The target is an acetyltransferase-like enzyme of the isoleucine patch superfamily from Bacillota, or possibly one domain of it: MKTELEKCMAGENYNCHDEIFLGFKKTTRTLLSKYNSFSYGDKEEKREILGHLFGRIGINVSVGSPFICDYGCNIYIGNNVSVNMNCTFVDCNKITIGNNVLIASNV

The starting binder is a nanobody: QVQLVESGGGLVQAGGSLRLSCAASGITVIFNSMAWYRQDPGKQRALVARITLPGGTNYDDSVKGRFTISRDNAKNTVHLQMNSLKPEDTAVYYCNAWDMNLAVNYWGQGTQVTVSS

Predicted complex (target, then binder):
């Protein structure tokens, strides 16, 4: 019998309220709290966090604070992307952002 | 206390395979970012493969299609399956854990992989 995580990884229908996904959201929320507490000049630490949070992140990518997402791992970002502040990515499913993209604030 | 213990390294002929294992304690592999890095003499450690929550994987271009990172959540272990090995893959391989709550790195002691031609 497949767990809800196994179903999710296989692209099958799954119960998104299962305890394992709540654990992932809590972890992401804690990491984002730290990400959003950095101020001007902490770019290297913020970039390191994004590298562990997102499923893929290319070169020359910036994400303004505050930033919110459900999981992070379902977010795939290419090269030369600027995401302005106050953006929320509801990544219950895969979100892909290509190359050379500017996303305005409050999206 | 976080400990990462690598095993499975050794000497292998080109074209062969090895399976590296990293047994973790003090940190849960499913809730943290786990990775394998390699280090060549005189160079900084370079990312080889990473597995994140819930199971997103990233690979260095030089190993795509040949290496596979995976984890066994029940045994709290991360693996690197290394196929079609080349002499260029010779290096010390390190298990890495990045704690998603503290945003800090932990490292294993490293395991030598040597690929003979």
């Amino acid at each position: 019998m497949k767990t809800e995580l196994e179903k999710c990884m296989a692209g099958e229908n799954y119960n998104c309220h299962d305890e394992i996904f709540l654990g992932f959201k809590k972890t992401t929320r804690t990491l984002l709290s730290k990400y959003n507490s950095f101020s001007y000049g902490d770019k290297e630490e913020k970039r390191e966090i994004l590298g562990h949070l997102f499923g893929r992140i290319g070169i020359n990518v910036s994400v303004g604070s505050p930033f919110i997402c459900d999981y992070g791992c379902n977010i795939y970002i290419g090269n030369n992307v600027s995401v302005n502040m106050n953006c929320t990515f509801v990544d219950c499913n895969k979100i892909t952002i290509g190359n050379n993209v500017l996303i305005a604030s409050n999206v | 206390q976080v400990q990462l213990v690598e095993s499975g390294g050794g000497l292998v002929q080109a074209g062969g395979s090895l399976r590296l294992s990293c047994a973790a304690s003090g940190i849960t592999v499913i809730f943290n970012s786990m990775a394998w890095y390699r280090q060549d003499p005189g160079k900084q450690r370079a990312l080889v493969a990473r597995i994140t929550l819930p199971g997103g994987t990233n690979y260095d271009d030089s190993v795509k299609g040949r290496f596979t990172i995976s984890r066994d959540n029940a045994k709290n272990t991360v693996h690197l399956q290394m196929n079609s090995l080349k002499p260029e893959d010779t290096a010390v391989y390190y298990c890495n854990a990045w704690d998603m709550n503290l945003a800090v790195n932990y490292w294993g002691q490293g395991t030598q992989v040597t690929v003979s031609s």

The site is largely helical, with hydrophobic target residues such as I20, F24 and L31 alongside the polar E48 and H52. The nanobody meets it through positions 30, 31 and 33 in CDR1, 50, 53 and 54 in CDR2, and 98, 100 and 103 in CDR3. Numbering is sequential along each chain, not by an antibody scheme; binder residues are given by position, and names such as F24 belong to the target. All structures and changes in binding described here are computed, and none is measured. Each mutant is built on and compared with the reference, the best design up to that point.

The first mutant carries S to W at position 33, where serine lies against target H52 and hydrogen-bonds to it. The substitution is predicted to be strongly deleterious. No reliable binding arrangement emerges, probably because an indole cannot fit where the small serine approaches the target so closely.

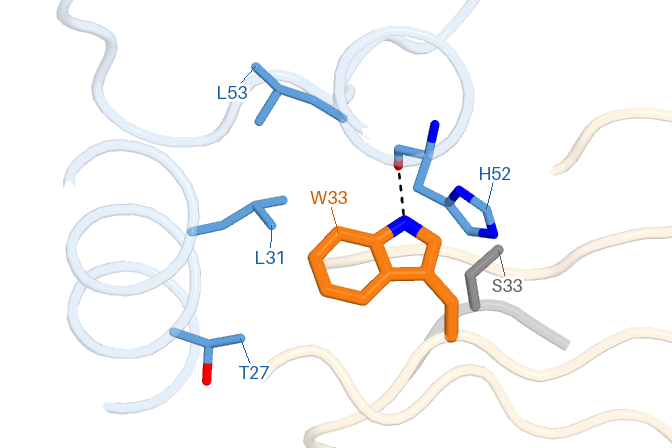
S to W at binder position 33, with the old side chain in gray, the new one in orange, and target T27, L31, H52 and L53 in blue. Throughout, dashed lines are the polar contacts of just the one model drawn; the text follows the consensus of the predictions, so the two can differ.

In CDR3, W to H at position 98 replaces a ring that contacts target L31, E48, I49 and H52 and hydrogen-bonds to E48. Predicted affinity falls sharply. The nanobody cannot be placed with confidence, which suggests that histidine is too small or too polar to cover the surface around L31.

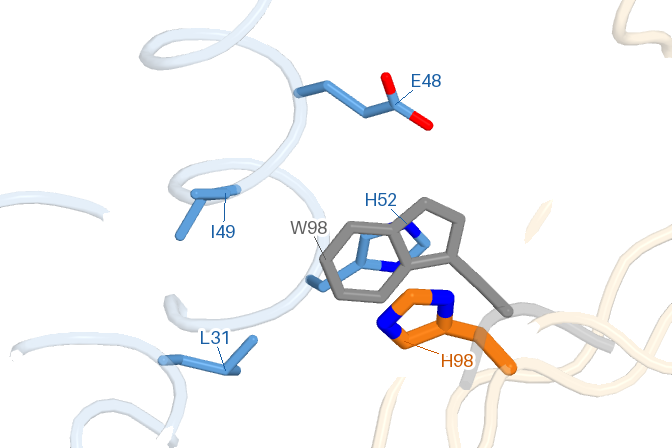
W to H at position 98, with target L31, E48, I49 and H52.

The next mutant combines F to W at position 31, which rests on target I20, G23 and F24, with N to Q at position 58, which has no stable contact. The pair is predicted to be neutral and is not retained. Tryptophan covers the same patch and glutamine hydrogen-bonds to the backbone of G51, while binder position 54 loses M9.

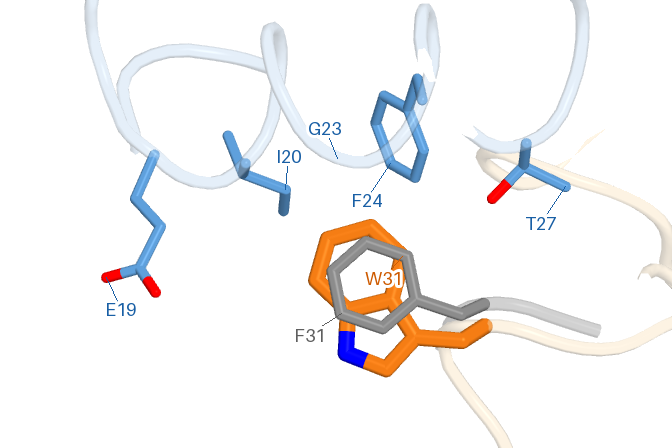
F to W at position 31, with target I20, G23 and F24.

I to R at position 30 is paired with L to Y at position 53; the isoleucine touches target L5, I20 and F24, and the leucine F24 and T27. Predicted affinity is essentially unchanged. Arginine only grazes I20, position 31 loses I20 and G23, and position 54 loses L5. Tyrosine keeps the leucine's contacts and hydrogen-bonds to T28 and the backbone of Y71, so gains may offset losses.

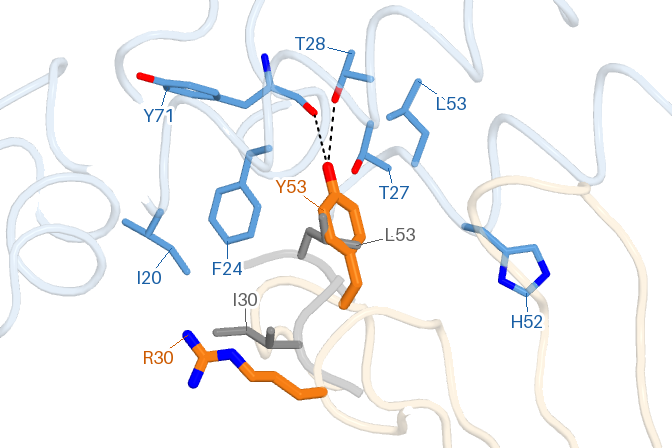
L to Y at position 53 and I to R at position 30, with target I20, F24, T27, T28 and Y71.

Another mutant joins P to F at position 54 with N to V at position 101. The proline sits against target L5, M9, F24 and C73, and the asparagine brushes T30. This design is expected to be a stronger binder and becomes the reference. Phenylalanine gives up L5 but adds F21, Y71 and N74, while valine settles on T30. A larger hydrophobic side chain plausibly fills the aromatic pocket better than proline, although this mutant alone cannot apportion the gain.

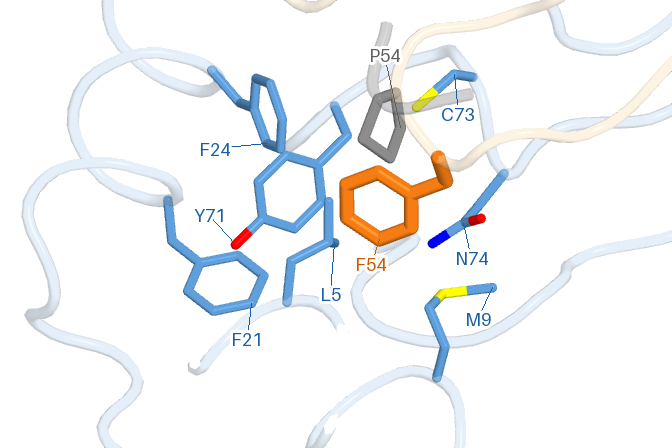
P to F at position 54, with target M9, F21, F24, Y71, C73 and N74.

I to W at position 30 and V to M at position 101 alter, respectively, contacts with target I20 and F24 and with T30. By the model, the mutant is less likely to bind. Methionine keeps T30 and its backbone hydrogen-bonds to K34, but the nanobody shifts, tryptophan finds no lasting partner, and position 31 leaves I20, G23 and F24. That loss of CDR1 packing is the likely cost.

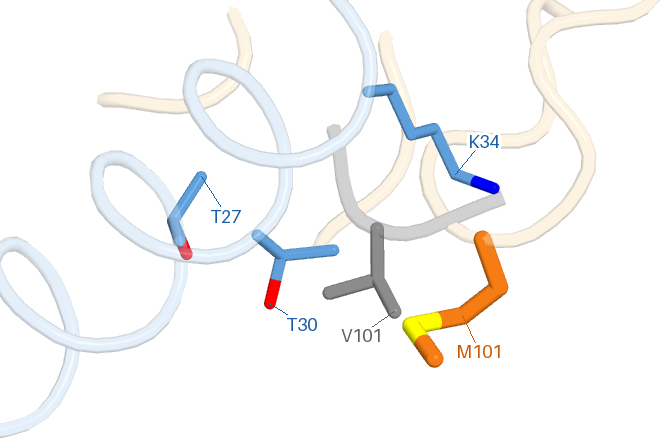
V to M at position 101, with target T27, T30 and K34.

T to I at position 52 changes a CDR2 residue that only skims target F54, G55 and C73. Predicted affinity rises, and the substitution enters the reference. Isoleucine packs against C73, presumably because a longer, fully nonpolar side chain suits the cysteine better than one bearing a hydroxyl.

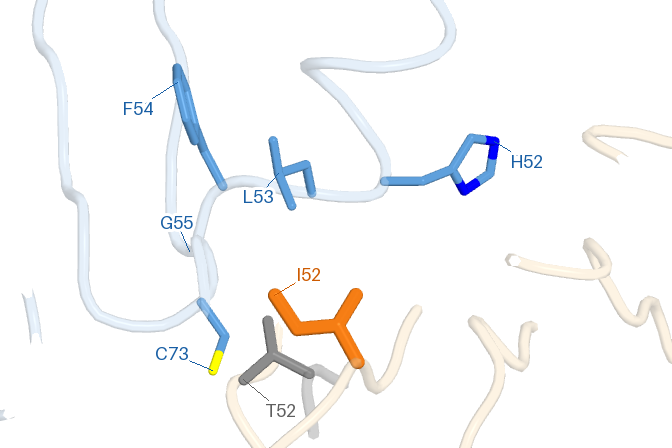
T to I at position 52, with target H52, F54, G55 and C73.

F to P at position 31 accompanies L to D at position 53. The phenylalanine covers target I20, G23 and F24, and the leucine now touches F24 and C73. The result is expected to be a far weaker binder, and no credible complex is found. Proline may distort CDR1 and aspartate may bring charge against a nonpolar surface, but their effects cannot be separated.

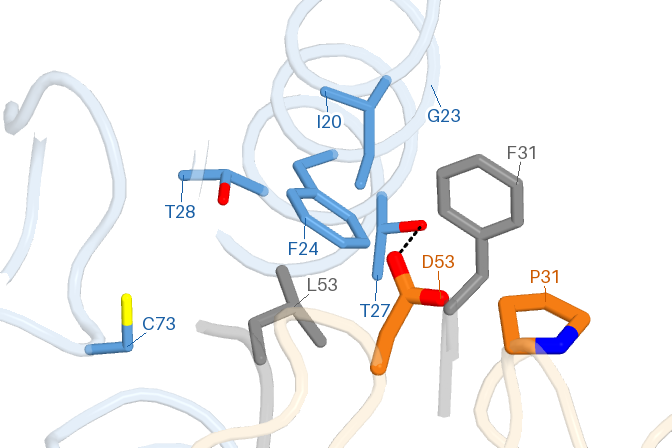
L to D at position 53 and F to P at position 31, with target I20, G23, F24 and C73.

W to F at position 98 revisits the ring that contacts target L31, I49 and H52 and bonds to E48. The change is predicted to be neutral, and the reference stands. Phenylalanine retains L31 and H52, while the asparagine at binder position 105 takes up a hydrogen bond to E48. A hydrophobic ring thus appears sufficient here.

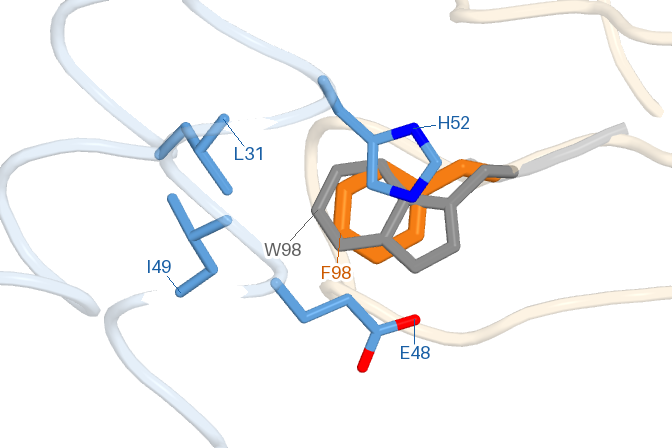
W to F at position 98, with target L31, E48, I49 and H52.

V to N at position 101 restores the starting residue where valine meets target T30. Predicted affinity holds steady, and valine stays. Asparagine also lies against T30, which points to position 54 as the source of the earlier paired gain.

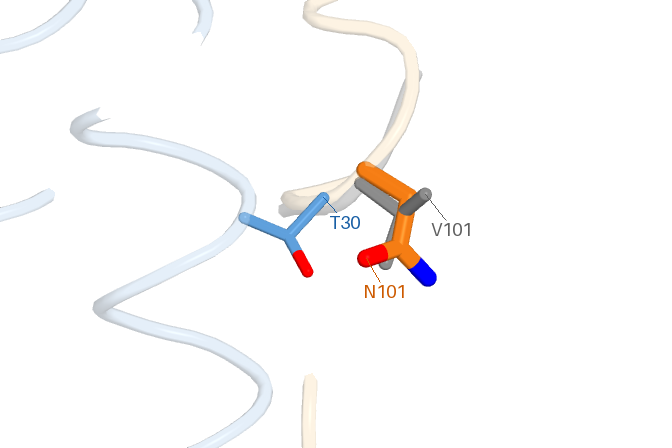
V to N at position 101, with target T30.

G to E at position 55 adds a side chain where glycine scarcely reaches target M9. The mutant is about as likely to bind, by the model, and is set aside. Glutamate contacts M9 while position 54 loses N74, perhaps an even exchange.

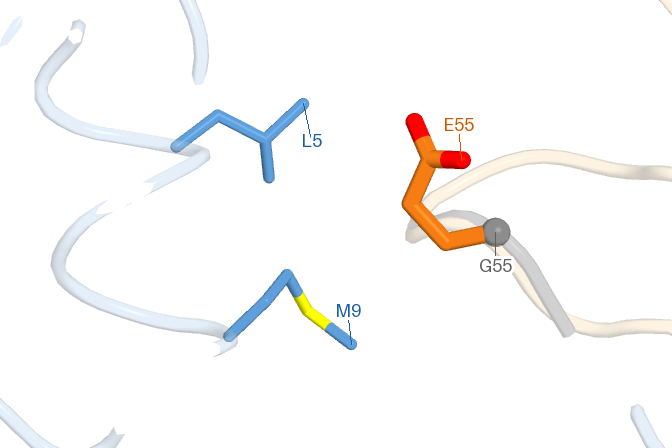
G to E at position 55, with target L5 and M9.

F to L at position 54 replaces the ring lodged among target C8, F21, F24, Y71, C73 and N74. The predicted effect is neutral, so phenylalanine remains. Leucine still reaches F21, F24, Y71 and C73, although position 30 loses F24. Hydrophobic bulk seems to matter more than aromaticity in this pocket.

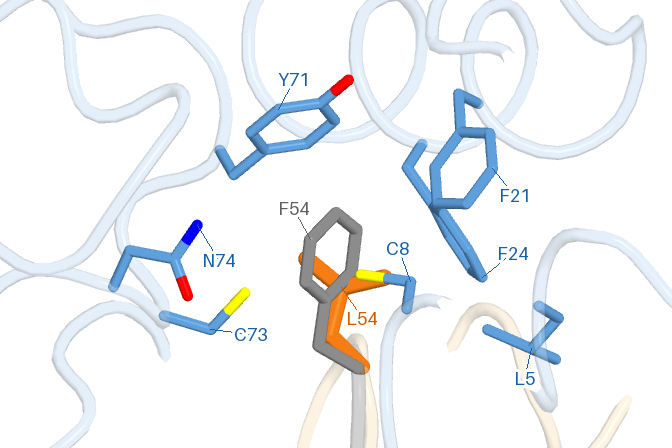
F to L at position 54, with target C8, F21, F24, Y71, C73 and N74.

I to L at position 30, here touching target L5, I20 and F24, comes with I to Y at position 52, which rests on C73. The combination is predicted to be deleterious. Leucine keeps I20 and F24, but tyrosine lies on target G55, and positions 52 and 53 both lose C73. New hydrogen bonds from position 98 to H52 and from 105 to E48 apparently do not compensate.

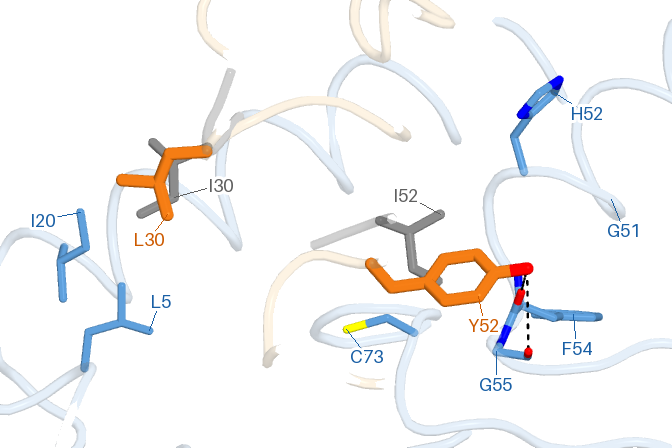
I to Y at position 52 and I to L at position 30, with target L5, I20, G55 and C73.

F to T at position 31 and R to Y at position 50 replace the ring over target I20, G23 and F24 and an arginine in marginal contact with H52. Predicted affinity falls steeply, leaving no dependable structure to inspect. Either could be responsible, though both mutants lacking an aromatic ring at position 31 fare very badly.

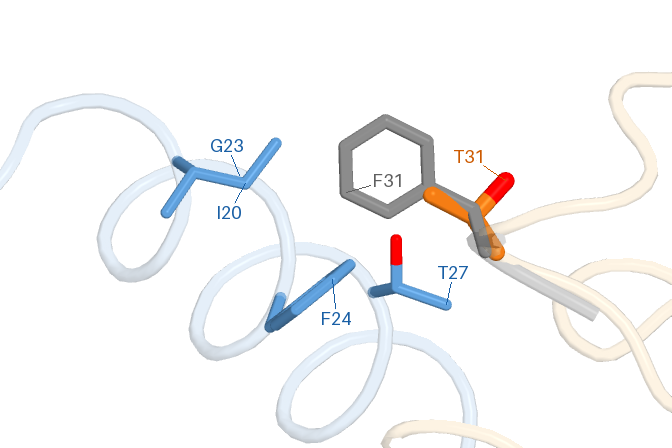
F to T at position 31, with target I20, G23, F24 and T27.

G to V at position 56, which has no persistent contact, is combined with W to F at position 98, which touches target L31, E48, I49 and H52. The pair is predicted to be beneficial, and both are carried forward. Valine rests on target G55 and phenylalanine on L31 and H52; position 52 gains H52, position 105 bonds to E48, and position 54 loses N74. Since the phenylalanine alone is neutral, the gain probably depends on valine's added packing.

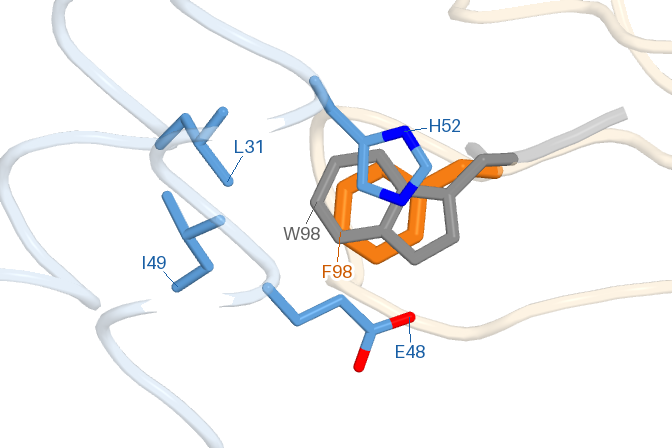
W to F at position 98, among target L31, E48, I49 and H52.

I to L at position 30 is then made alone, where isoleucine contacts target I20 and F24. A comparable binder is expected, and the reference is kept. Leucine makes the same contacts, suggesting that tyrosine at position 52 accounts for the loss when the two are paired.

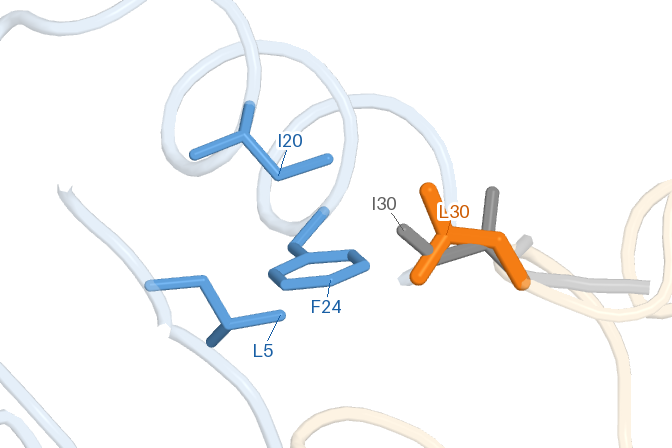
I to L at position 30, with target L5, I20 and F24.

V to L at position 101 and N to K at position 105 change the contact with target T30 and the hydrogen bond to E48. Predicted affinity hardly moves, and neither is adopted. Leucine extends to T27 as well, and lysine forms a salt bridge with E48; these added contacts do not explain the absence of a gain.

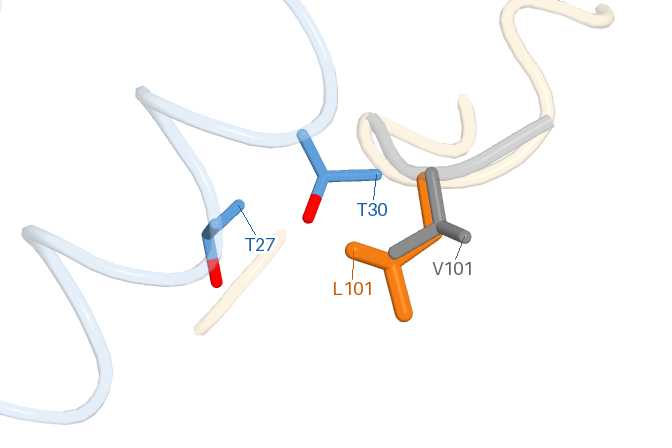
V to L at position 101, with target T27 and T30.

F to Y at position 31, over target I20, G23 and F24, is paired with L to E at position 102, at the fringe of K34. Together they are predicted to be neutral and are not kept. Tyrosine preserves the aromatic packing, while glutamate stays peripheral, probably too loosely engaged to profit from the lysine's charge.

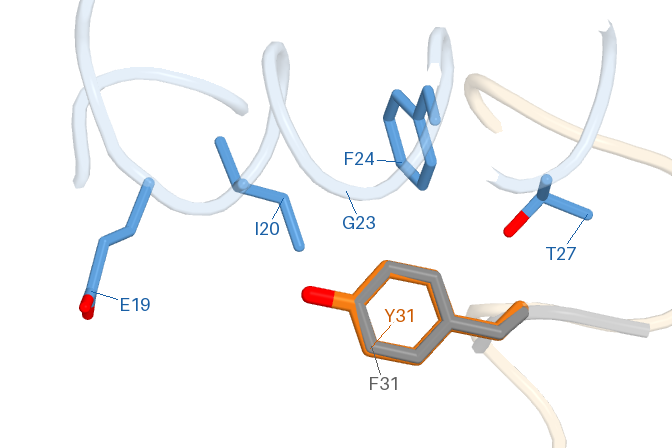
F to Y at position 31, with target I20, G23 and F24.

F to W at position 98 returns the starting residue where phenylalanine meets target L31 and H52. By the model, binding is about equally likely, and phenylalanine stays. Tryptophan regains I49 and E48, including the hydrogen bond, while position 52 loses H52. The two rings again appear interchangeable, which supports crediting valine at position 56.

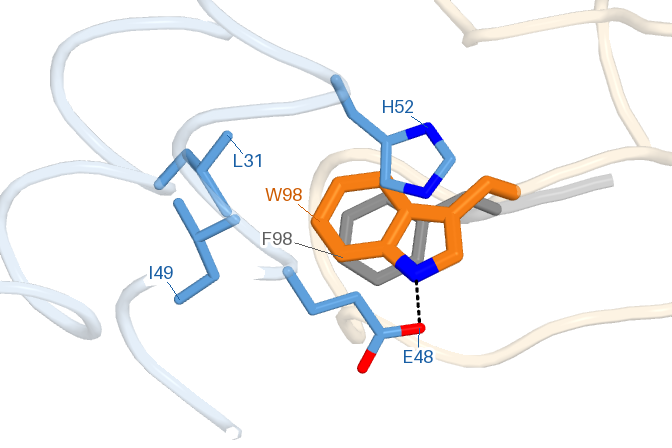
F to W at position 98, with target L31, E48, I49 and H52.

The best design overall carries T to I at position 52, P to F at 54, G to V at 56, W to F at 98 and N to V at 101. It is expected to be a much stronger binder than the starting nanobody, although its interface is modelled with only moderate confidence.

Its sequence is: QVQLVESGGGLVQAGGSLRLSCAASGITVIFNSMAWYRQDPGKQRALVARIILFGVTNYDDSVKGRFTISRDNAKNTVHLQMNSLKPEDTAVYYCNAFDMVLAVNYWGQGTQVTVSS

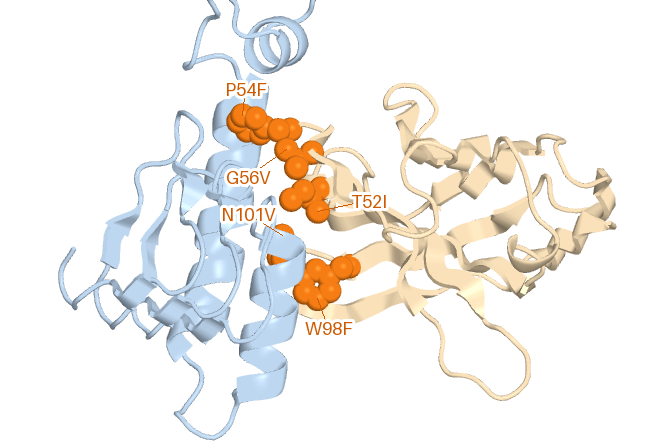
The whole final complex, with the target in pale blue, the binder in pale orange and the side chains that differ from the start as orange spheres.

Against this target, the predictions favor well-fitted hydrophobic packing, especially from CDR2: phenylalanine or leucine at position 54 among target F21, F24, Y71 and C73, isoleucine at 52 against C73, and valine at 56 against target G55. They also favor retaining an aromatic ring at position 31 over I20, G23 and F24, the small serine at 33 beside H52, and phenylalanine or tryptophan at 98 on L31 and H52. Position 30 accepts isoleucine or leucine and position 101 is tolerant, whereas mutants that add hydrogen bonds or a salt bridge show no consistent predicted gain. The predictions argue most clearly against tryptophan at 33 and histidine at 98, and probably against tyrosine at 52. On the weaker evidence of paired substitutions, they also discourage removing the ring at 31 or introducing aspartate at 53, tyrosine at 50, or tryptophan at 30 together with methionine at 101.